Designing a Helical Minibinder for a YCII-Related Domain Protein

The binder covers a surface of a YCII-related domain protein from Actinomycetes where helices and loops meet the strands of a sheet. Aromatic and other nonpolar side chains lie there among polar groups and exposed backbone. The binder has 70 residues and rests two helices on this surface.

Target sequence: MSSYLLSVYNPAGSHEREFGPYPNAADMEAAFARTAEFNEFLQNSGTLVFAAGLSAPTLGVTVAPDGALIDGPAFHAESYLGGFWIIRAADFDVATRIAAQAAVACGGKVEVRQMESPED

Starting binder sequence: SERREKLELELAGYYIMRQRAKGVVERYRRKKAAADNGDGEAPSDESERAYRVALATLEKIEELERALAS

A model of the two together, with the target as the first chain:
């Protein structure tokens, strides 16, 4: 078993939009429902290690090596990390199949990367 | 305990949605407060639908947090 990071990205400026990253209320409601179902799947399969959503990028601070504080994200981008799951899976193929369910649930791209961690 | 571990996993799953839900609730309340003061239009029915969904999610998170703390 290895640990995998599943990262969800939000379009730049989506935190300021009426329905967040979703085009309308119906899509938001459907995505919240699908995400709840996906979370239940993770819980029942014993796969979930940790999950978190992040604050808007404009509420963050970037710290330079000299200690300088720069308001907001480290660089300009079309999207920013919005949240993540950490899961345990037998291999990368299994983690990718789980990430496919996450992508359908969120209605957006989910990036899968293996974490450097103790082997099972 | 099994009960505590189950609550922690359920709560972690909901935390993915919390920031999105908070944004929707805060913007809705700000718009409604402004409209109540005569400053702009009242929120649409669609905006209220989104608000109710987001609020229900936040209330669920609070419920799980209370259960975990007890």
């Amino acid at each position: 078993m290895s640990s995998y990071l599943l990262s969800v990205y939000n379009p730049a400026g989506s935190h300021e939009r009426e329905f967040g990253p979703y085009p309308n209320a119906a899509d938001m409601e459907a995505a919240f429902a699908r995400t709840a179902e996906f979370n239940e799947f993770l819980q029942n399969s014993g796969t979930l290690v940790f999950a978190a959503g992040l604050s808007a990028p404009t509420l963050g601070v970037t710290v330079a090596p000299d200690g300088a504080l720069i308001d907001g994200p480290a660089f300009h981008a079309e999207s920013y990390l919005g949240g993540f799951w950490i899961i345990r899976a037998a291999d990368f193929d299994v983690a990718t199949r789980i990430a496919a369910q996450a992508a359908v649930a969120c209605g957006g791209k989910v990036e899968v990367r293996q974490m450097e961690s103790p082997e099972d | 305990s099994e009960r505590r571990e189950k609550l922690e996993l359920e709560l972690a799953g909901y935390y993915i949605m919390r920031q999105r839900a908070k944004g929707v609730v805060e913007r809705y309340r700000r718009k409604k407060a402004a409209a109540d003061n005569g400053d702009g239009e009242a929120p649409s029915d669609e905006s209220e639908r989104a608000y109710r969904v987001a609020l229900a999610t936040l209330e669920k998170i609070e419920e799980l947090e209370r259960a975990l703390a007890s």

Every structure and every change in binding described here comes from a computer model of the interface, not from measurement. Each variant is compared with the parent sequence, meaning the best design up to that point, and all mutations are in the binder.

1. The first variant changes E to V at position 46, in the second helix. The glutamate packs against target F19 and A25 and hydrogen bonds to the A25 backbone. The mutation is predicted to be harmful and is discarded. Valine only grazes target A25 and E29, and binder R49 loses its packing on A25 and A26. A short, branched side chain probably cannot span this gap.

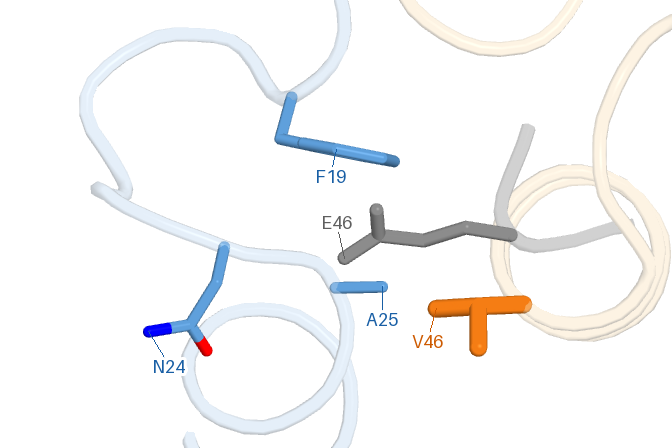
E to V at position 46 near target F19, N24 and A25, with the old side chain gray, the new one orange and target residues blue. Dashes in these pictures mark polar contacts in a single prediction; some don't hold up in repeat predictions, and the text doesn't count them.

2. This variant combines E to H at position 10 with V to D at position 53. E10 hardly reaches target Q43, while V53 lies against M28, E29 and F32. The pair is predicted to bind worse, and the parent sequence stays. The model cannot place the binder reliably. A carboxylate among nonpolar groups and beside target E29 is a plausible cause, though the histidine may contribute.

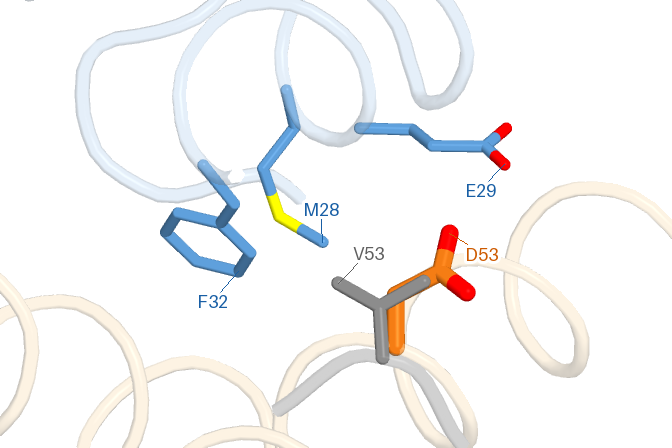
V to D at position 53, with target M28, E29 and F32.

3. In the first helix, I to M at position 16 replaces a residue lying on target A52, G83, F84 and W85. The change is predicted to be harmless but offers no gain, so isoleucine stays. Methionine keeps those contacts and adds A51, suggesting that this patch of sheet accepts either hydrophobic shape.

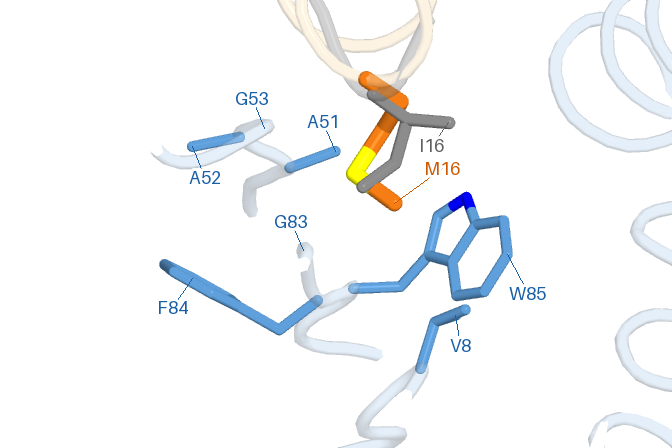
I to M at position 16, with target A51, A52, G83, F84 and W85.

4. Next comes Y to K at position 15, where the binder's backbone hydrogen bonds to that of target G53. This variant is predicted to bind far better and becomes the parent sequence. Lysine itself scarcely meets G53, but binder Q19 gains hydrogen bonds to target N10 and the backbone of L54 and S55. The benefit may be indirect, with removal of the ring letting the helix settle differently against the strand.

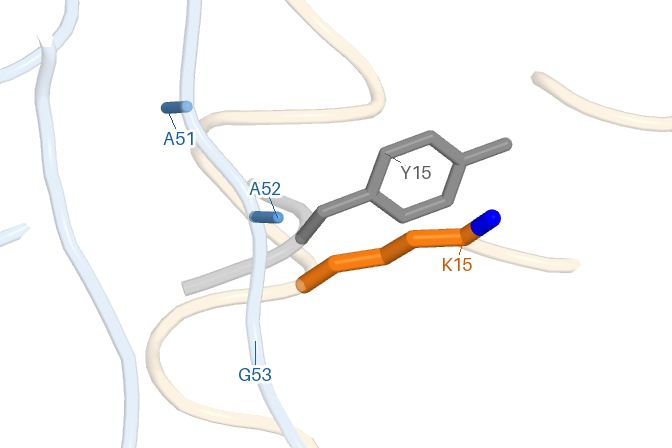
Y to K at position 15, with target A51, A52 and G53.

5. Two mutations enter together, K to R at position 6 and R to I at position 20. K6 sits at the edge of contact with target Q43. R20 hydrogen bonds to target N10, Y22 and the C106 backbone and packs against N10, P21, Y22 and F32. The combination is predicted to be advantageous, and both are carried forward. R6 makes a backbone hydrogen bond with Q43, and I20 nestles among target H15, G20, P21 and F32. Nonpolar packing may serve better here than an enclosed charge, but the credit cannot be divided.

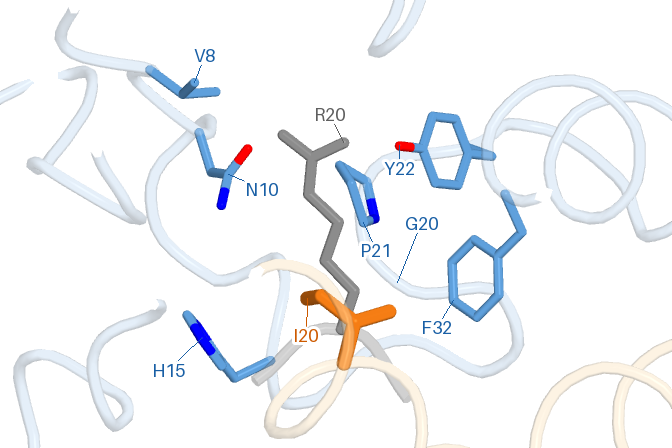
R to I at position 20, with target N10, H15, P21, Y22 and F32.

6. The mutations are I to Q at position 20 and A to M at position 21, both at residues touching target F32. Together they are predicted to be damaging, and neither is kept. Q20 hydrogen bonds to target N10 and S14, and M21 reaches M28, but both leave F32. The new polar bonds apparently do not repay the lost packing and the shifts farther along the helix.

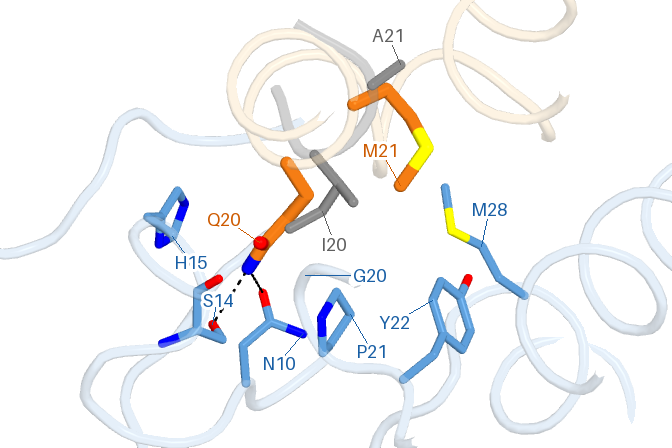
I to Q at position 20 and A to M at position 21, with target N10, S14, H15, P21 and M28.

7. Here I to V at position 20 accompanies E to K at position 46. I20 contacts target H15, G20, P21 and F32, and E46 holds F19 and A25. The model predicts much worse binding, so the parent sequence stands. Valine retains only P21 and F32, lysine makes glancing contact, and binder R49 slips off target A25 and A26. Loosening both helices at once may explain the size of the loss.

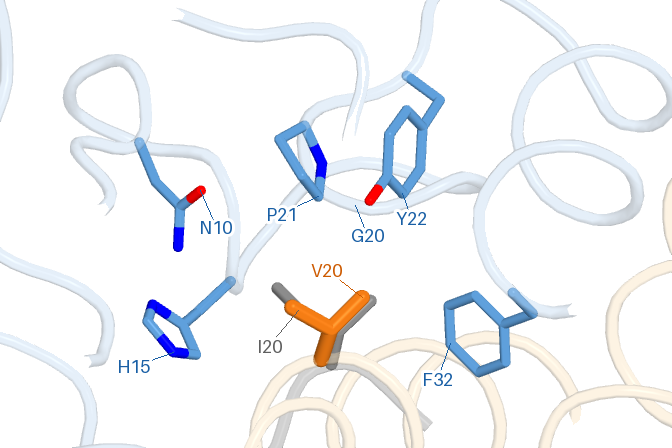
I to V at position 20, with target H15, G20, P21 and F32.

8. This variant makes A to S at position 50 and A to L at position 54. A50 fits against target F19, A25 and M28, while A54 just brushes M28 and F32. The pair is predicted to be very harmful and is dropped. No dependable bound arrangement emerges. A hydroxyl in a nonpolar spot or extra bulk between the helices could each be responsible.

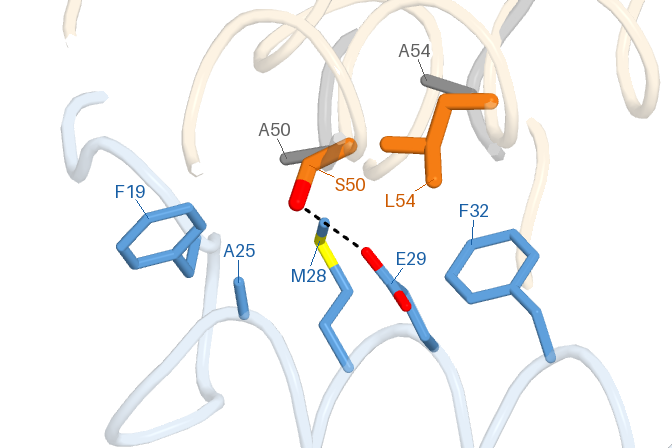
A to S at position 50 and A to L at position 54, with target F19, A25, M28 and F32.

9. A to W at position 54 alone replaces that lightly touching alanine. Binding is predicted to be far worse, and alanine stays. Tryptophan contacts target F19 through Y22, plus M28 and F32, but binder M17 loses F32, and binder A12 and I16 lose A51. The ring probably wedges the first helix out of place, showing how added local contact can cost the interface as a whole.

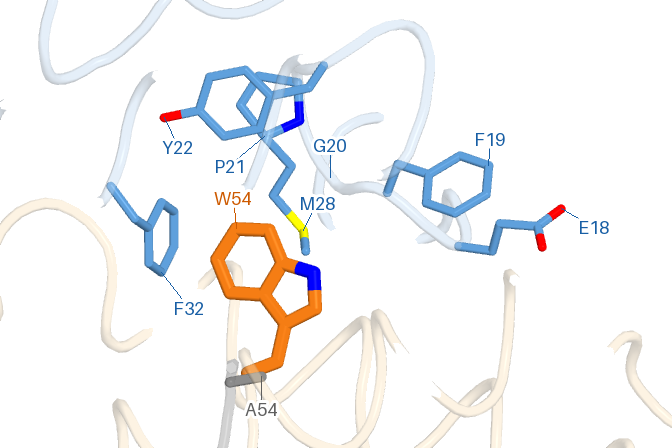
A to W at position 54, with target F19, P21, Y22, M28 and F32.

10. I to V at position 20 is now paired with V to I at position 53. The parent residues share target F32, with I20 also on H15, G20 and P21, and V53 on M28 and E29. This exchange is predicted to be harmful and is not adopted. V20 again loses H15 and G20, and I53 loses F32. The fit seems sensitive to a single carbon, although neither mutation is isolated.

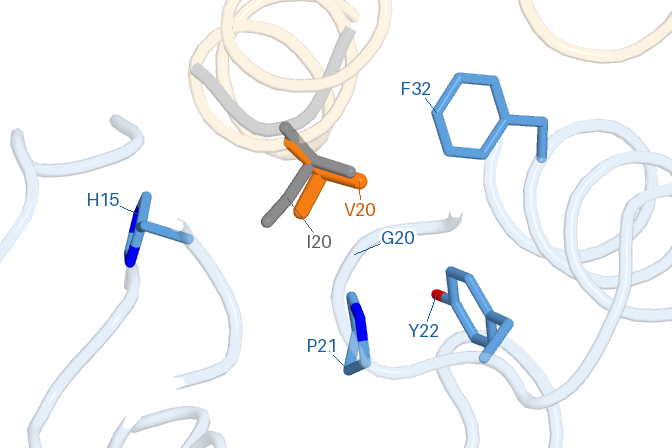
I to V at position 20, with target H15, G20, P21 and F32.

11. The next mutations are G to A at position 13 and Q to S at position 19. G13 makes a backbone hydrogen bond with target N39, and Q19 rests on L54 and S55. Predicted to bind better, this variant becomes the parent sequence. A13 keeps the bond and adds packing on N39, while S19 hydrogen bonds to target H15 and the L54 backbone. Either the helix-favoring alanine or the compact polar serine could supply the gain.

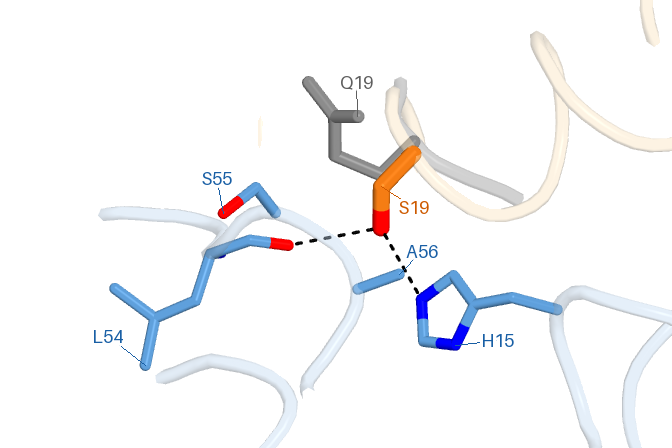
Q to S at position 19, with target H15, L54 and S55.

12. A to G at position 12 comes with T to N at position 57. A12 packs on target A51, and T57 on F32. The two are predicted to be helpful, and both are retained. G12 only skims target A51 to G53, and N57 stays on F32. Binder M17 trades target T35 for Y22, and I20 gains N10. Losing the methyl may let the first helix reseat, though asparagine could also matter.

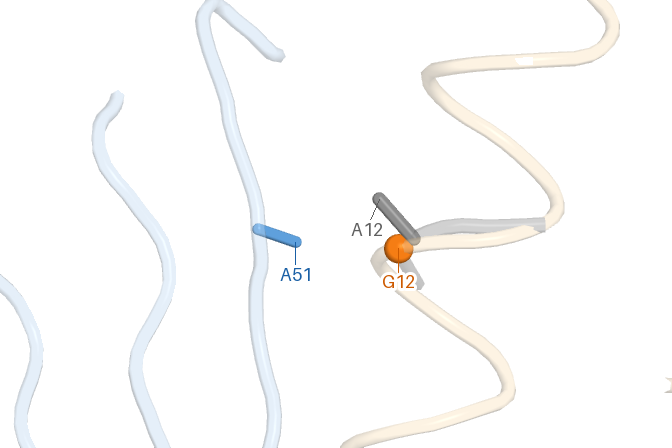
A to G at position 12, with target A51.

13. This variant has A to S at position 13 and Y to S at position 14. A13 bonds to and packs on target N39, and Y14 touches A36. Both together are predicted to be tolerated, without displacing the parent sequence. S13 preserves the N39 contacts while S14 loses A36, so the tyrosine contact appears dispensable.

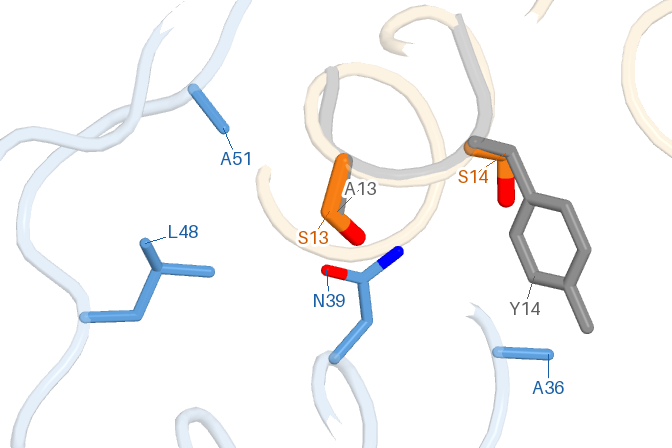
A to S at position 13 and Y to S at position 14, with target A36 and N39.

14. G to P at position 12 alters the glycine lying just off target A51 to G53. The model predicts worse binding, and glycine remains. Proline packs on A51, but binder I20 loses target N10 and M17 returns to T35. Lacking a backbone NH, proline probably distorts the helix.

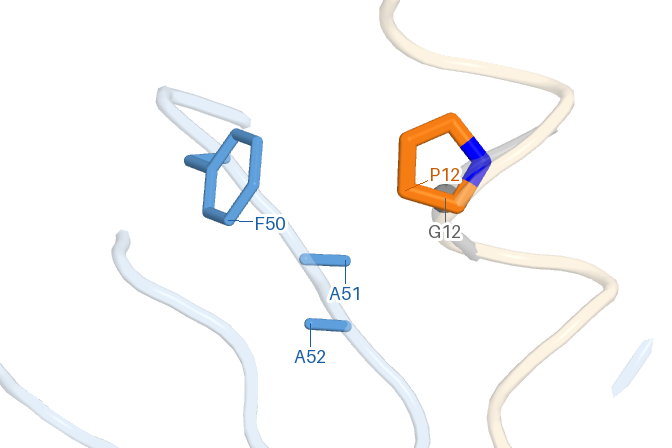
G to P at position 12, with target F50, A51 and A52.

15. A to S at position 13 is made alone, at the alanine facing target N39. It is predicted to be neutral and is not kept. The packing and hydrogen bond both persist, as expected for a bond involving backbone.

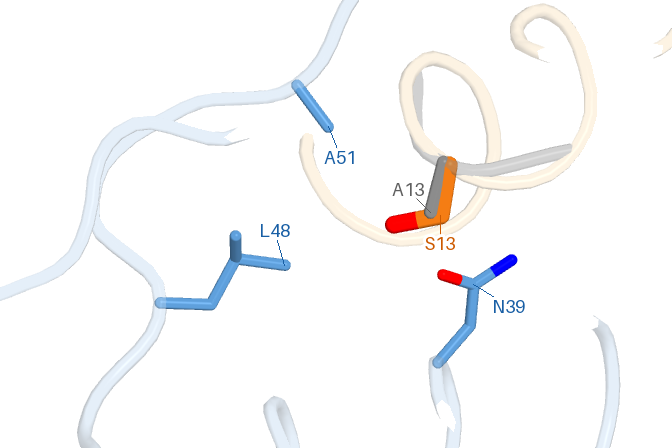
A to S at position 13, with target N39, L48 and A51.

16. A to E at position 13 joins R to Q at position 27. A13 contacts target N39, while R27 packs on E16 and R17 and hydrogen bonds to the E16 backbone. Predicted binding hardly moves, leaving the parent sequence in place. E13 adds target L48, A51 and a hydrogen bond to Q43, and Q27 keeps the packing without the bond. These changes may be minor or may cancel.

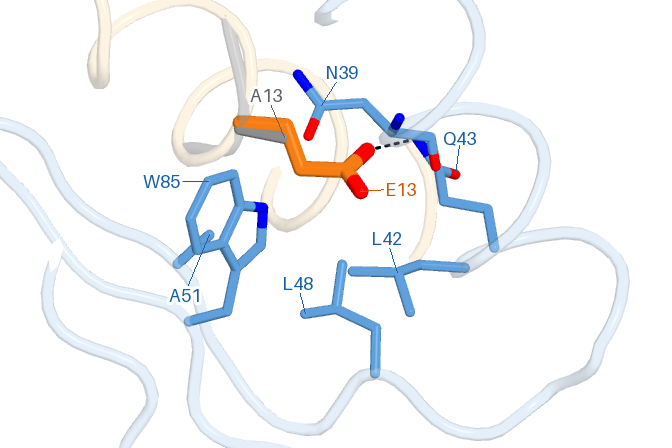
A to E at position 13, with target N39, Q43, L48 and A51.

17. The mutations are R to K at position 6 and R to W at position 27. R6 lies at the fringe of target Q43 and N44, and R27 against E16 and R17. They are predicted to be harmless, with no advantage to carry forward. K6 makes a backbone hydrogen bond with Q43, and W27 rests on target R17 and E18. Both sites seem permissive, perhaps because they are peripheral.

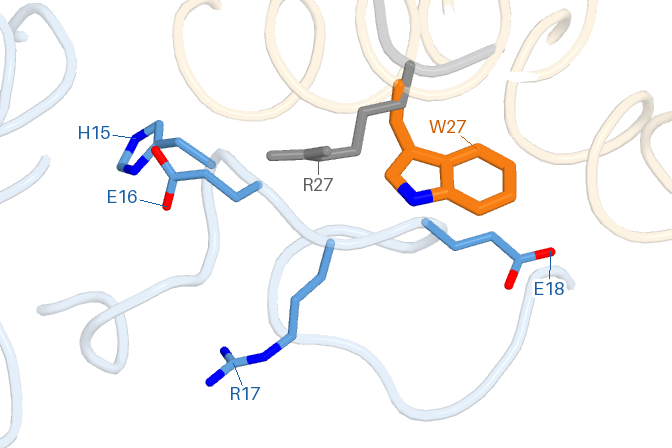
R to W at position 27, with target E16, R17 and E18.

18. R to M at position 27 is combined with E to K at position 46, replacing residues bonded to the backbone of target E16 and A25, respectively. The variant is predicted to be tolerated, and the parent sequence is unchanged. Both bonds disappear, but M27 packs on E16 and K46 on target F19. Reaching F19 may matter more than charge, and this result points toward valine at position 20 as a contributor to the loss in variant 7.

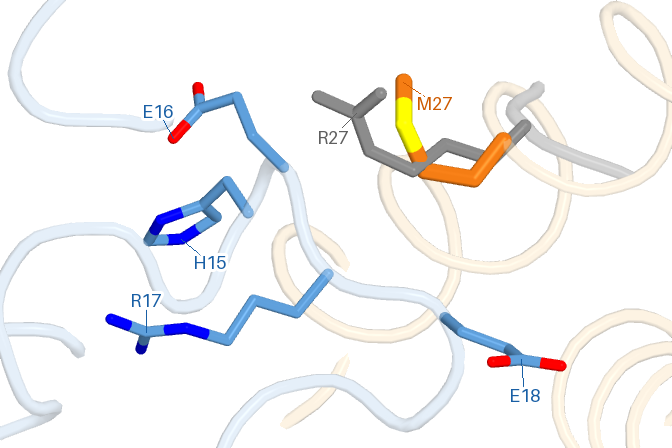
R to M at position 27, with target H15, E16 and R17.

19. Y to V at position 14 accompanies M to L at position 17. Y14 touches target A36, and M17 packs on Y22 and F32. The pair is predicted to bind about as well and is not adopted. V14 loses A36, while L17 keeps F32 and exchanges Y22 for T35. Preserved hydrophobic cover on F32 probably suffices.

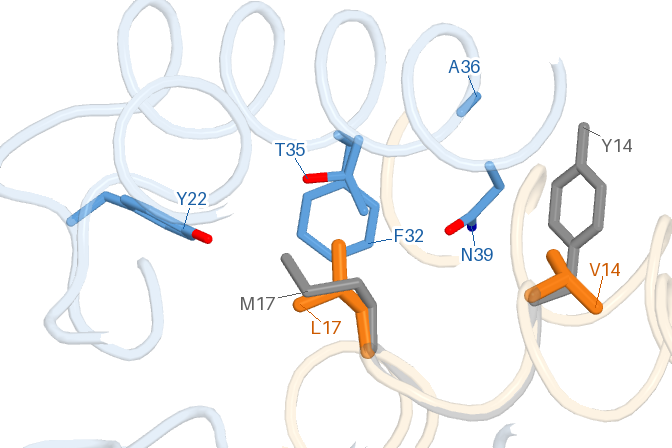
M to L at position 17 and Y to V at position 14, with target Y22, F32, T35 and A36.

The best design is variant 12, which carries R6, G12, A13, K15, S19, I20 and N57. It is predicted to bind far better than the start, with a confidently modelled interface.

Final binder sequence: SERRERLELELGAYKIMRSIAKGVVERYRRKKAAADNGDGEAPSDESERAYRVALANLEKIEELERALAS

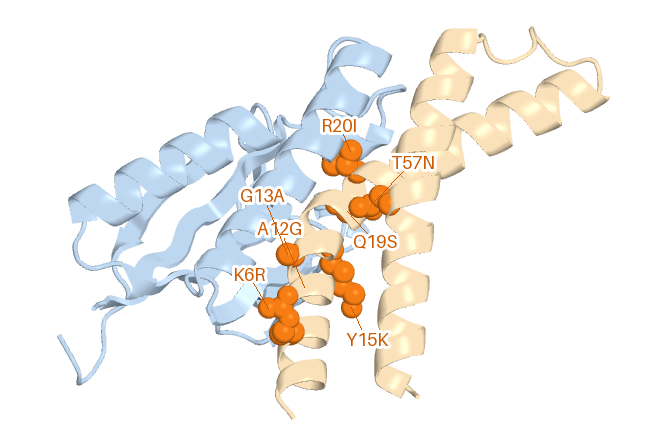
The final complex, with the target pale blue, the binder pale orange and side chains that differ from the start as orange spheres.

The predictions favor close, mostly nonpolar packing around target F32, M28 and F19. On the binder, that means isoleucine at 20, methionine or leucine at 17, valine at 53 and alanines at 21, 50 and 54. Position 16 suits isoleucine or methionine over target W85, and position 46 a long side chain that reaches F19. Along the target's strand, lysine is clearly favored over tyrosine at binder position 15, while glycine at 12 and serine at 19 are supported only as members of pairs. Binder positions 6, 13, 14 and 27 allow some variety. The model disfavors proline at 12, valine at 46 and tryptophan at 54, and the paired mutations argue against valine or glutamine at 20 and aspartate at 53.